# Fitting an antibody to an SNF2 domain surface

How does a binder grip a surface where charged and oily side chains lie close together? Burying hydrocarbon is favorable, but stripping water from a charge is costly unless a partner replaces it. That is the problem posed by our target, an SNF2 N-terminal domain-containing protein from green plants. Every structure and outcome here is computed rather than measured.

Target sequence: MGLGKTLQTISLVGYLHEFRGIKGPHMVVAPKSTLKNWMNDIQHFCPILRAVKFLGNPEERKYIREELLVVGKFDVCVTSFEMAIK

Starting antibody Fv: VH: QVQLVQSGAEVKKPGSSVKVSCKASGYSSTHLYINWVRQAPGQGLEWIGQIDLEDGEINYNAKFQGRVTITVDKSTTTAYMELSSLRSEDTAVYFCAGTDTLVTNGRLEYWGQGTTVTVSS VL: DIQMTQSPSSLSASVGDRVTITCKASQDIYKYLAWYQQKPGKAPKFLIYYASSRAWGVPDRFSGSGSGTDFTLTISSLQPEDFATYFCQQDYNTPWTFGQGTKLEIK

Modelled complex:
């Protein structure tokens, strides 16, 4: 199954965003192999949240930081454990 | 930026197959869906399917499932679309289009030049 | 499948005019809507994403708005190079689907 924590997390972030005015930004740290599923689940379960996937080589990460992870342009950053320490 | 370059025009007979290539190049090509979209003469746009260049995941439009095969050659960063059992109504320009997967699954941000496929006897 | 309906199908306007094209989705797609510009013999050009954000290099005269099921593309001061066919596209759920297009002709 595996629905409990993912769905609970997405639901909580959506609730804070829509009903309590807590817009984040928020960060989801998960295994690299699951990041695509997280992006898809956020879009379908809480479509108001603008998600950005953070991974890649140093040059790609620089682009993401400078162009995509801009305050007001995203709500949730989805990344791996290895990328989060960078 | 991502650049998409497609193979040349094709003239085919009904009942045959066509295989169109789309070579991706550019800095962010590893985080890319390649989509296939066709446009019959004087008509709108129709999405055929997509393939993830990194992990090979494929999504087809059910309308084409059974006649279309989308593949990727990761060593050349080239996607292929093969359409079989061609009919005259398959005459169209076939585009490949790239989606940057960092933010979205369906935006068609980058476009190839198009490949004209003509099906006639 | 999500159906996308554009109106009008075609439109004539003069340079300098304000032009509005609408797009309606058959279900709530939130803000997952893109706009494309296509000139004859060319591939479509990425214009607007997430209902209202301009793609790189797109002039300020192009703006998008809307959410839910009703969306609008506006050209605030029409230029000669803006004659083209415009398509909306939903990117909420596969299959990705397009409006039938709006042909904009310059008088």
């Amino acid at each position: 199954m595996g629905l409990g924590k993912t769905l609970q997390t997405i639901s909580l972030v959506g609730y804070l965003h829509e009903f309590r005015g807590i817009k984040g930004p928020h960060m989801v740290v998960a295994p690299k192999s699951t990041l695509k599923n997280w992006m898809n689940d956020i879009q379908h379960f809480c479509p108001i949240l603008r998600a950005v996937k953070f991974l890649g080589n140093p040059e790609e990460r620089k682009y993401i930081r400078e162009e995509l992870l801009v305050v007001g342009k995203f709500d949730v950053c989805v990344t791996s454990f290895e990328m989060a320490i960078k | 930026q991502v650049q998409l370059v497609q193979s040349g025009a094709e003239v085919k007979k009904p009942g045959s197959s066509v295989k169109v290539s789309c070579k991706a190049s550019g800095y962010s090509s590893t985080h890319l869906y390649i989509n296939w979209v066709r446009q019959a003469p004087g008509q709108g746009l129709e999405w055929i399917g997509q393939i993830d260049l990194e992990d090979g995941e494929i999504n087809y439009n059910a309308k084409f499932q059974g006649r279309v095969t989308i593949t990727v050659d990761k060593s050349t960063t080239t996607a292929y679309m093969e359409l079989s059992s061609l009919r005259s109504e398959d005459t169209a320009v076939y585009f490949c289009a790239g989606t940057d997967t960092l933010v979205t699954n369906g935006r068609l941000e980058y476009w190839g030049q198009g490949t004209t496929v003509t099906v006639s006897s | 499948d999500i159906q996308m309906t554009q109106s009008p199908s075609s439109l004539s306007a003069s340079v300098g005019d304000r032009v509005t094209i609408t797009c309606k989705a058959s279900q709530d797609i939130y803000k997952y809507l893109a706009w494309y510009q296509q000139k004859p013999g060319k591939a479509p050009k990425f214009l607007i994403y997430y209902a209202s954000s301009r793609a790189w290099g797109v002039p300020d005269r192009f703006s998008g708005s809307g959410s839910g099921t009703d969306f609008t593309l506006t050209i605030s001061s029409l230029q000669p190079e803006d004659f083209a066919t415009y398509f909306c596209q939903q990117d909420y759920n596969t299959p990705w689907t397009f409006g039938q297009g709006t042909k904009l002709e310059i008088k």

Numbering is sequential along each chain. Binder residues carry VH or VL, and unlabelled residues are the target's. The site includes helical K36 and Q43, a loop around P47, a strand from A51 to K53, and a helical stretch bearing E59, E60, Y63, I64 and L68. The starting design is our first running best.

## Around the P47 loop and the E60 helix

Q: We edit VH T to Y at position 101, VL Y to N at position 30 and VL Y to A at position 92. The threonine grazes K53, both tyrosines rest on P47, and VL Y92 also meets Q43 and H44. Which label fits: beneficial, detrimental or neutral?

A: Detrimental, by prediction. No reliable pose emerges, though losing two rings beside P47 is a plausible cost.

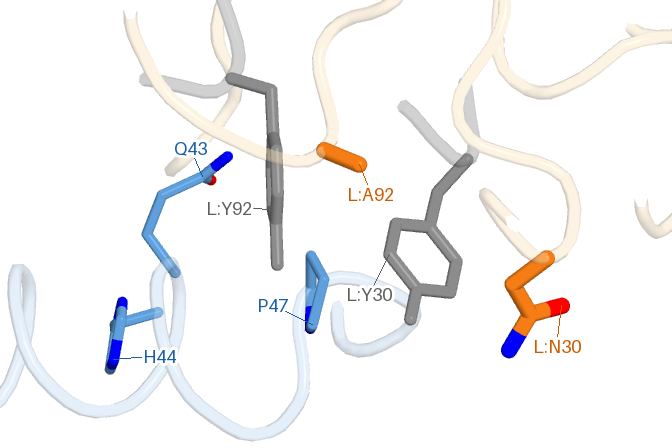
VL Y to A at position 92 and Y to N at position 30 near Q43, H44 and P47, with old side chains gray, new ones orange and the target blue. In every panel, a dashed line is a polar contact in that particular model; the text follows the consensus of the predictions, so the two can differ.

Q: Assume VH D to R at position 55, VH V to T at position 103 and VL D to N at position 91. The originals, respectively, pair with K36, touch L68 and make a backbone hydrogen bond to Q43. Is binding predicted to drop?

A: Yes, it is predicted to drop. The binder's placement is uncertain, but arginine may repel K36, and threonine brings a hydroxyl to an oily contact.

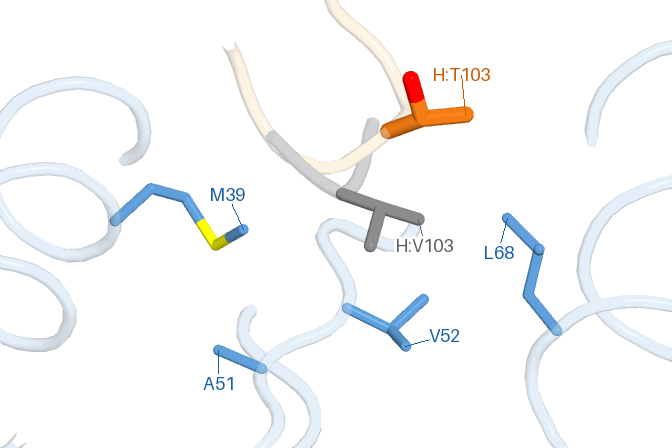
VH V to T at position 103, with M39, A51, V52 and L68.

Q: Take VH Y to I at position 27 and VL Y to F at position 32. The first tyrosine lies against E59 and E60, the second against Q43 and P47, and they hydrogen-bond to the E60 and P47 backbones respectively. How does this variant fare?

A: It fares better in the model and becomes the running best. VH I27 meets E59 and Y63, while VL F32 keeps its ring contacts. VH T104 settles against Q43 and A51, and VH H31 leaves L55. Both tyrosine hydrogen bonds seem dispensable, perhaps because water serves those backbones equally well.

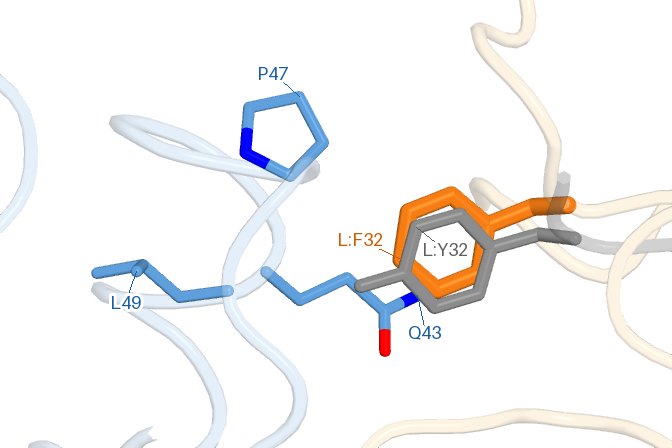
VL Y to F at position 32, with Q43, P47 and L49.

Q: Now VH takes I to Y at position 27, T to I at position 30 and E to A at position 109. VH I27 touches E59 and Y63, VH T30 hydrogen-bonds to E60, and VH E109 has no lasting partner. Is binding tightened or loosened?

A: Loosened, by the look of the prediction. VH Y27 and VH A109 find no stable contact, VH I30 only brushes E60, and VH T104 loses its packing against Q43 and A51. Giving up the VH I27 contacts may contribute.

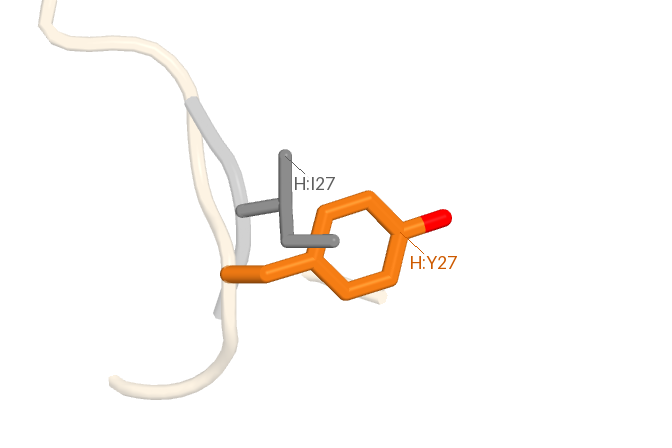
VH I to Y at position 27, with the old binder overlaid on the new pose and no target residue near enough to draw.

## The strand and its flanking helices

Q: Consider VH L to G at position 102 and VL F to Y at position 32. The leucine pairs backbones with K53 and nestles among K53, Y63, I64 and L68, while the phenylalanine covers Q43 and P47. Does this variant bind less well?

A: Yes, less well, as modelled. VH G102 keeps the backbone bond and VL Y32 regains its bond to P47, but the leucine's packing is gone. Glycine probably leaves that hydrophobic patch uncovered.

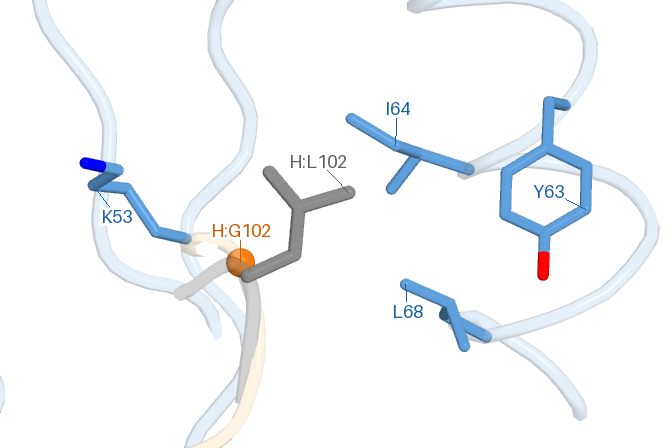
VH L to G at position 102, with K53, Y63, I64 and L68.

Q: Next come VH T to D at position 104 and VL F to A at position 32. The threonine touches M39, Q43 and A51 and bonds to the A51 backbone; the ring sits on Q43 and P47. How would you rate the pair?

A: Very harmful, most likely, with no dependable pose predicted. A carboxylate may be costly to bury against the strand, and alanine cannot fill a ring's space.

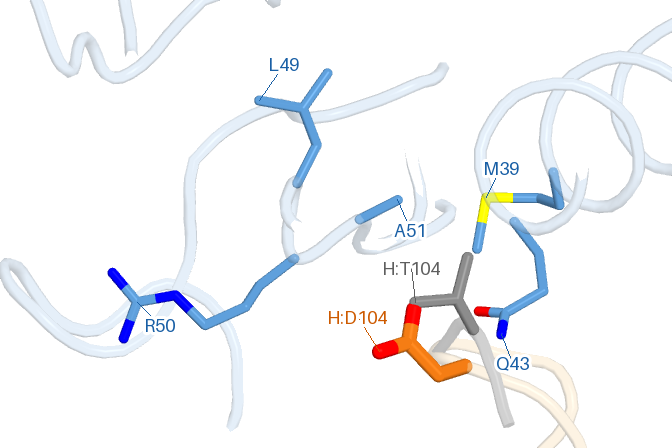
VH T to D at position 104, with M39, Q43 and L49 to A51.

Q: In VH, try S to I at position 28 and N to G at position 105. The serine skims E60 and Y63, and the asparagine makes a backbone hydrogen bond to Q43. Beneficial, detrimental or neutral?

A: Beneficial, the prediction says, and both edits are carried forward. VH I28 leans on Y63, VH I27 gains E60, and VH G105 preserves the Q43 bond. Better helix coverage, an easier loop turn or both could be responsible.

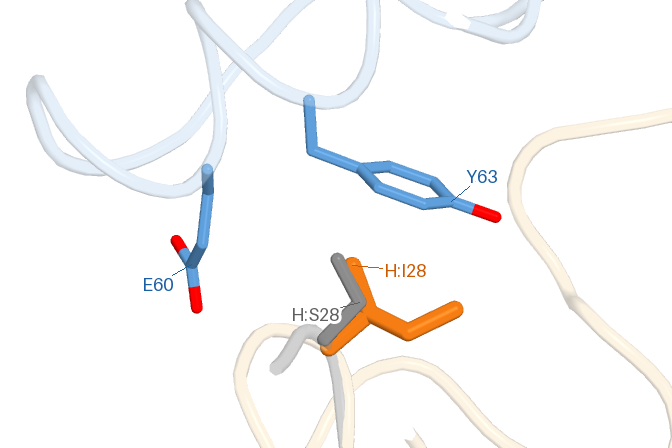
VH S to I at position 28, with E60 and Y63.

Q: Suppose VH takes I to P at position 27, Y to F at position 33 and T to K at position 101. The isoleucine contacts E59 and E60, the tyrosine grazes K36, and the threonine grazes M39 and K53. Is binding predicted to drop?

A: Yes, a steep drop is predicted. VH P27 scarcely reaches E59, VH F33 still grazes K36, and VH K101 lands near K36 and K53. Repulsion among three lysines probably compounds the lost packing.

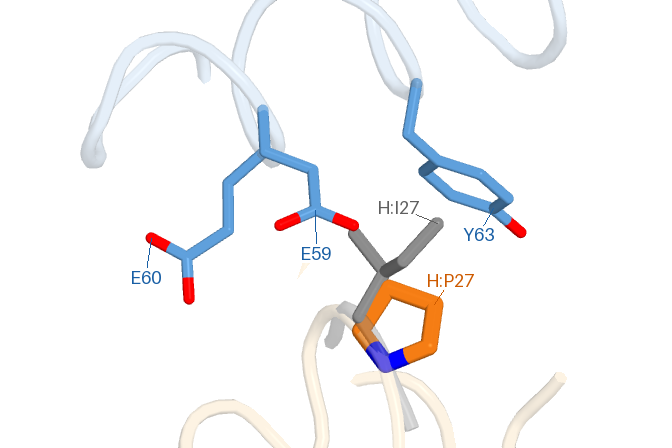
VH I to P at position 27, with E59, E60 and Y63.

Q: Here VH gets I to Y at position 27, T to S at position 30 and H to N at position 31. VH I27 meets E59 and E60, VH T30 brushes E60, and VH H31 both touches and hydrogen-bonds to E60. How does the variant fare?

A: It is predicted to fare worse. VH Y27 bonds to E60, VH N31 bonds to K53 and the L55 backbone, and VH S30 stays peripheral. The new bonds apparently cannot repay two losses: VH I28 leaves Y63, and VH T104 loses its backbone pairing with A51.

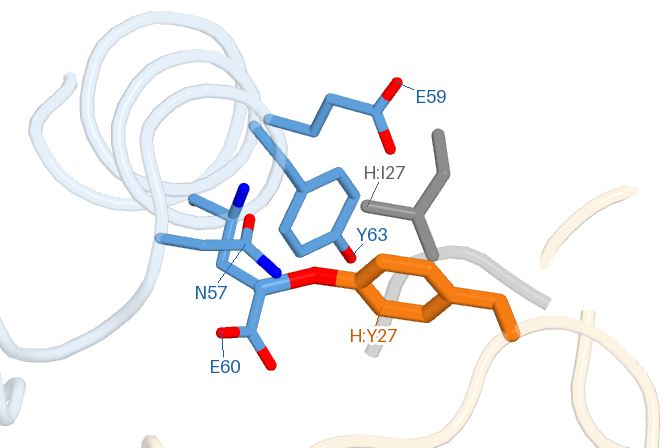
VH I to Y at position 27, with N57, E59, E60 and Y63.

Q: Take VH T to I at position 30 and VH H to F at position 31, replacing a glancing contact and a hydrogen-bonded contact with E60. Is binding tightened or loosened?

A: Seemingly neither, in the model, so the running best stands. VH I30 hardly meets E60, while VH F31 lies across L55 and E60. New packing may roughly offset the lost hydrogen bond.

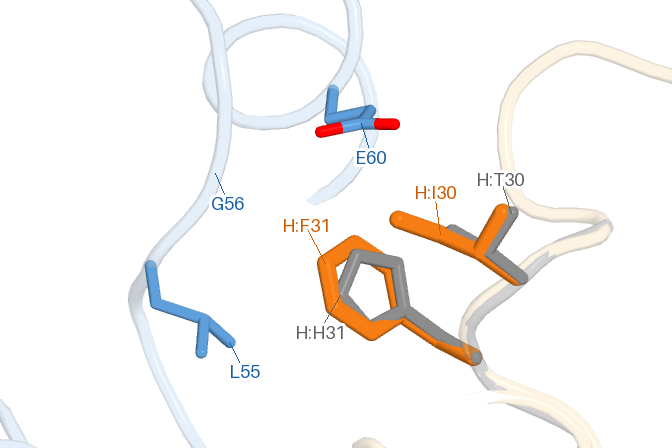
VH H to F at position 31 and T to I at position 30, with L55, G56 and E60.

Q: Repeat VH T to I at position 30 and H to F at position 31, both beside E60, and add VH G to K at position 106, where glycine has no regular contact. Does this variant bind less well than the running best?

A: No, it is predicted to bind better, and all three edits stay. VH F31 again covers L55 and E60. The lysine alone separates this variant from the previous one, yet it only grazes Q43, so its effect may be indirect. VH T104 gains hydrogen bonds to the L49 and A51 backbones, and VL Y50 moves from R50 to P47 as VL Y30 lets go.

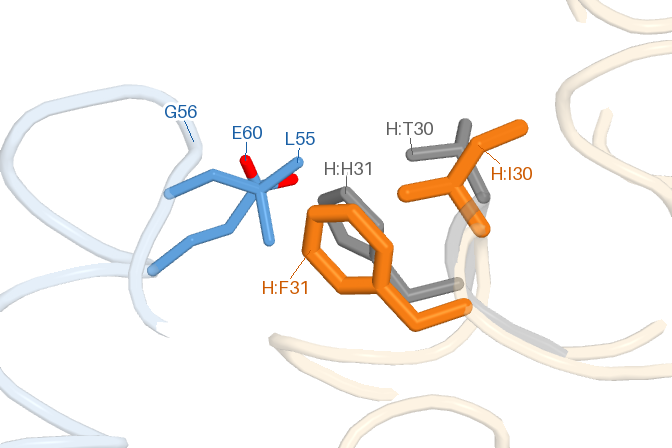
VH T to I at position 30 and H to F at position 31, beside L55, G56 and E60.

## K36 and the surrounding contacts

Q: Now VH takes I to S at position 27, F to K at position 31 and D to A at position 55. The isoleucine touches E59 and E60, the ring covers L55 and E60, and the aspartate forms a salt bridge with K36. Your rating?

A: Strongly harmful, by prediction. VH S27 only skims E60 and Y63, VH K31 keeps E60 but misses L55, and VH A55 merely brushes K36. Lost packing and a lost salt bridge probably add up.

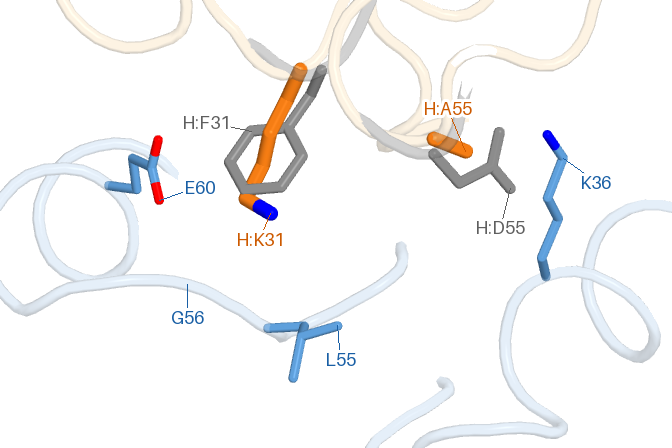
VH F to K at position 31 and D to A at position 55, with K36, L55, G56 and E60.

Q: Consider VH R to G at position 107 and VL Y to K at position 30. Neither original holds a steady contact with the target. Which label: beneficial, detrimental or neutral?

A: Detrimental, as computed. VL K30 reaches P47 and VH G107 stays out of contact, but VH T104 loses its A51 packing and its side-chain bonds to the L49 and A51 backbones. Perhaps the arginine helps shape the loop, though this pair cannot establish that.

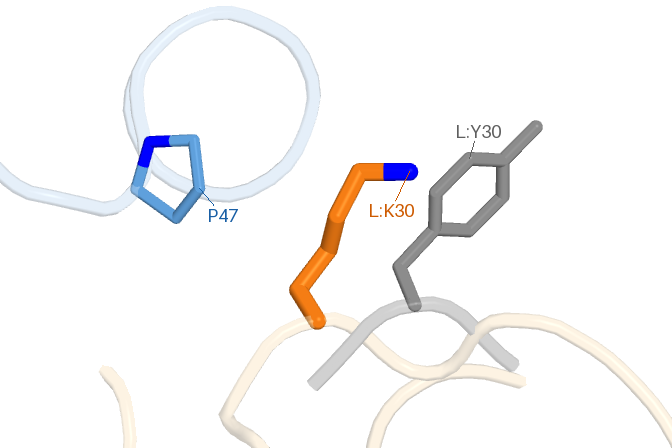
VL Y to K at position 30, with P47.

Q: Assume VH I to S at position 28 and VH V to S at position 103, whose present side chains rest on Y63 and L68 respectively. Is binding predicted to drop?

A: Yes, a drop is predicted. VH S28 still meets Y63, but VH S103 only brushes its neighbors, including L68, and VH I27 loses E60. Serine is probably too small and polar to cover L68.

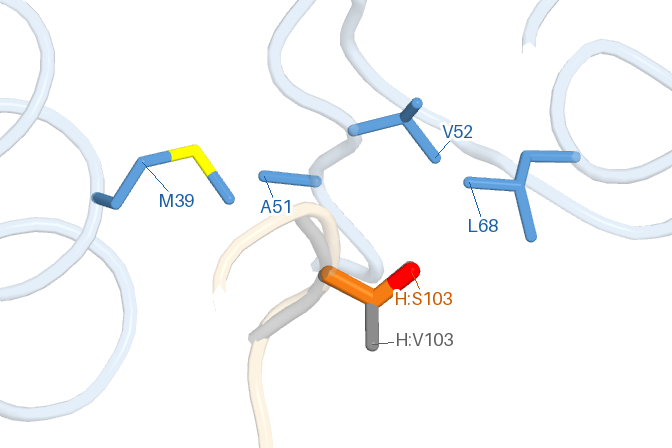
VH V to S at position 103, with M39, A51, V52 and L68.

Q: Try VH Y to R at position 33, VH D to N at position 55 and VL Y to T at position 50. The first two hold K36 by a hydrogen bond and a salt bridge, and the third touches P47. How does this fare?

A: Worse, in the model. VL T50 retains P47, but VH R33 puts positive charge beside K36, VH N55 hardly engages it, and VH D52 loses its salt bridge too. Disrupting the lysine's acidic surroundings is the likely cost.

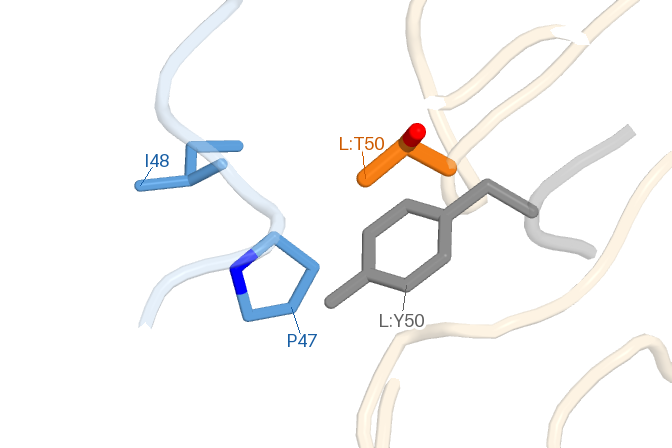
VL Y to T at position 50, with P47 and I48.

Q: In VH, make D to G at position 52, D to I at position 55 and T to E at position 104. Both aspartates pair with K36; the threonine fits against I42, Q43 and A51 and bonds to the L49 and A51 backbones. Tightened or loosened?

A: Greatly loosened, by the look of the prediction, with no trustworthy pose. Two partners for K36 are gone, and glutamate is plausibly too long and too charged for the threonine's niche.

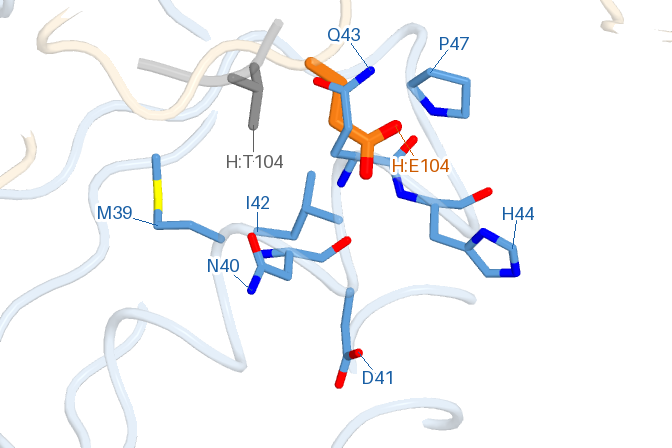
VH T to E at position 104, overlaid on the earlier design's pose, with M39 to H44 and P47.

Q: Take VH D to I at position 100 and VL D to Y at position 91. Neither aspartate now has a consistent target partner. Does this variant bind less well?

A: No, about as well, by prediction, and the running best is unchanged. VH I100 makes no lasting contact and VL Y91 just grazes Q43, which may explain the tolerance. A new salt bridge from VH E54 to K53 brings no evident net gain.

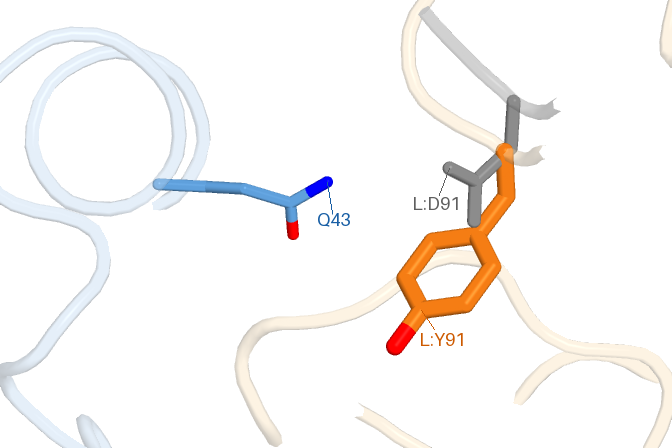
VL D to Y at position 91, with Q43.

## The whole interface

The overall best carries VH I27, I28, I30, F31, G105 and K106, together with VL F32. It is predicted to bind far better than the start, with moderate confidence in the modelled interface.

Final design: VH: QVQLVQSGAEVKKPGSSVKVSCKASGIISIFLYINWVRQAPGQGLEWIGQIDLEDGEINYNAKFQGRVTITVDKSTTTAYMELSSLRSEDTAVYFCAGTDTLVTGKRLEYWGQGTTVTVSS VL: DIQMTQSPSSLSASVGDRVTITCKASQDIYKFLAWYQQKPGKAPKFLIYYASSRAWGVPDRFSGSGSGTDFTLTISSLQPEDFATYFCQQDYNTPWTFGQGTKLEIK

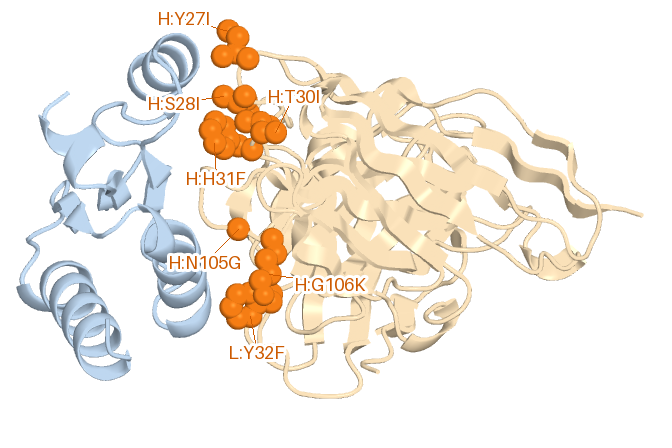
The final complex, with the target pale blue, the binder pale orange and side chains that differ from the start as orange spheres.

What does this target want? At the center, the predictions favor a loop that pairs backbones with A51 and K53. Hydrophobic VH L102 and VH V103 cover the patch around L68, while small, uncharged VH T104 offers a hydroxyl to the target backbone. VH G105 suffices for the Q43 bond, and VH K106 appears to help indirectly.

On the flanks, they favor acidic VH D52, D55 and E57 around the target's K36, supported by VH Y33. Nonpolar VH I27, I28 and F31 suit the target surface from L55 to Y63, and the rings of VL F32 and VL Y50 cover P47.

They disfavor positive charge near K36, acids at VH position 104, shrinking the hydrophobic contacts, and trading packing for extra hydrogen bonds. Because the edits come in groups, most of these single-position preferences remain inferences.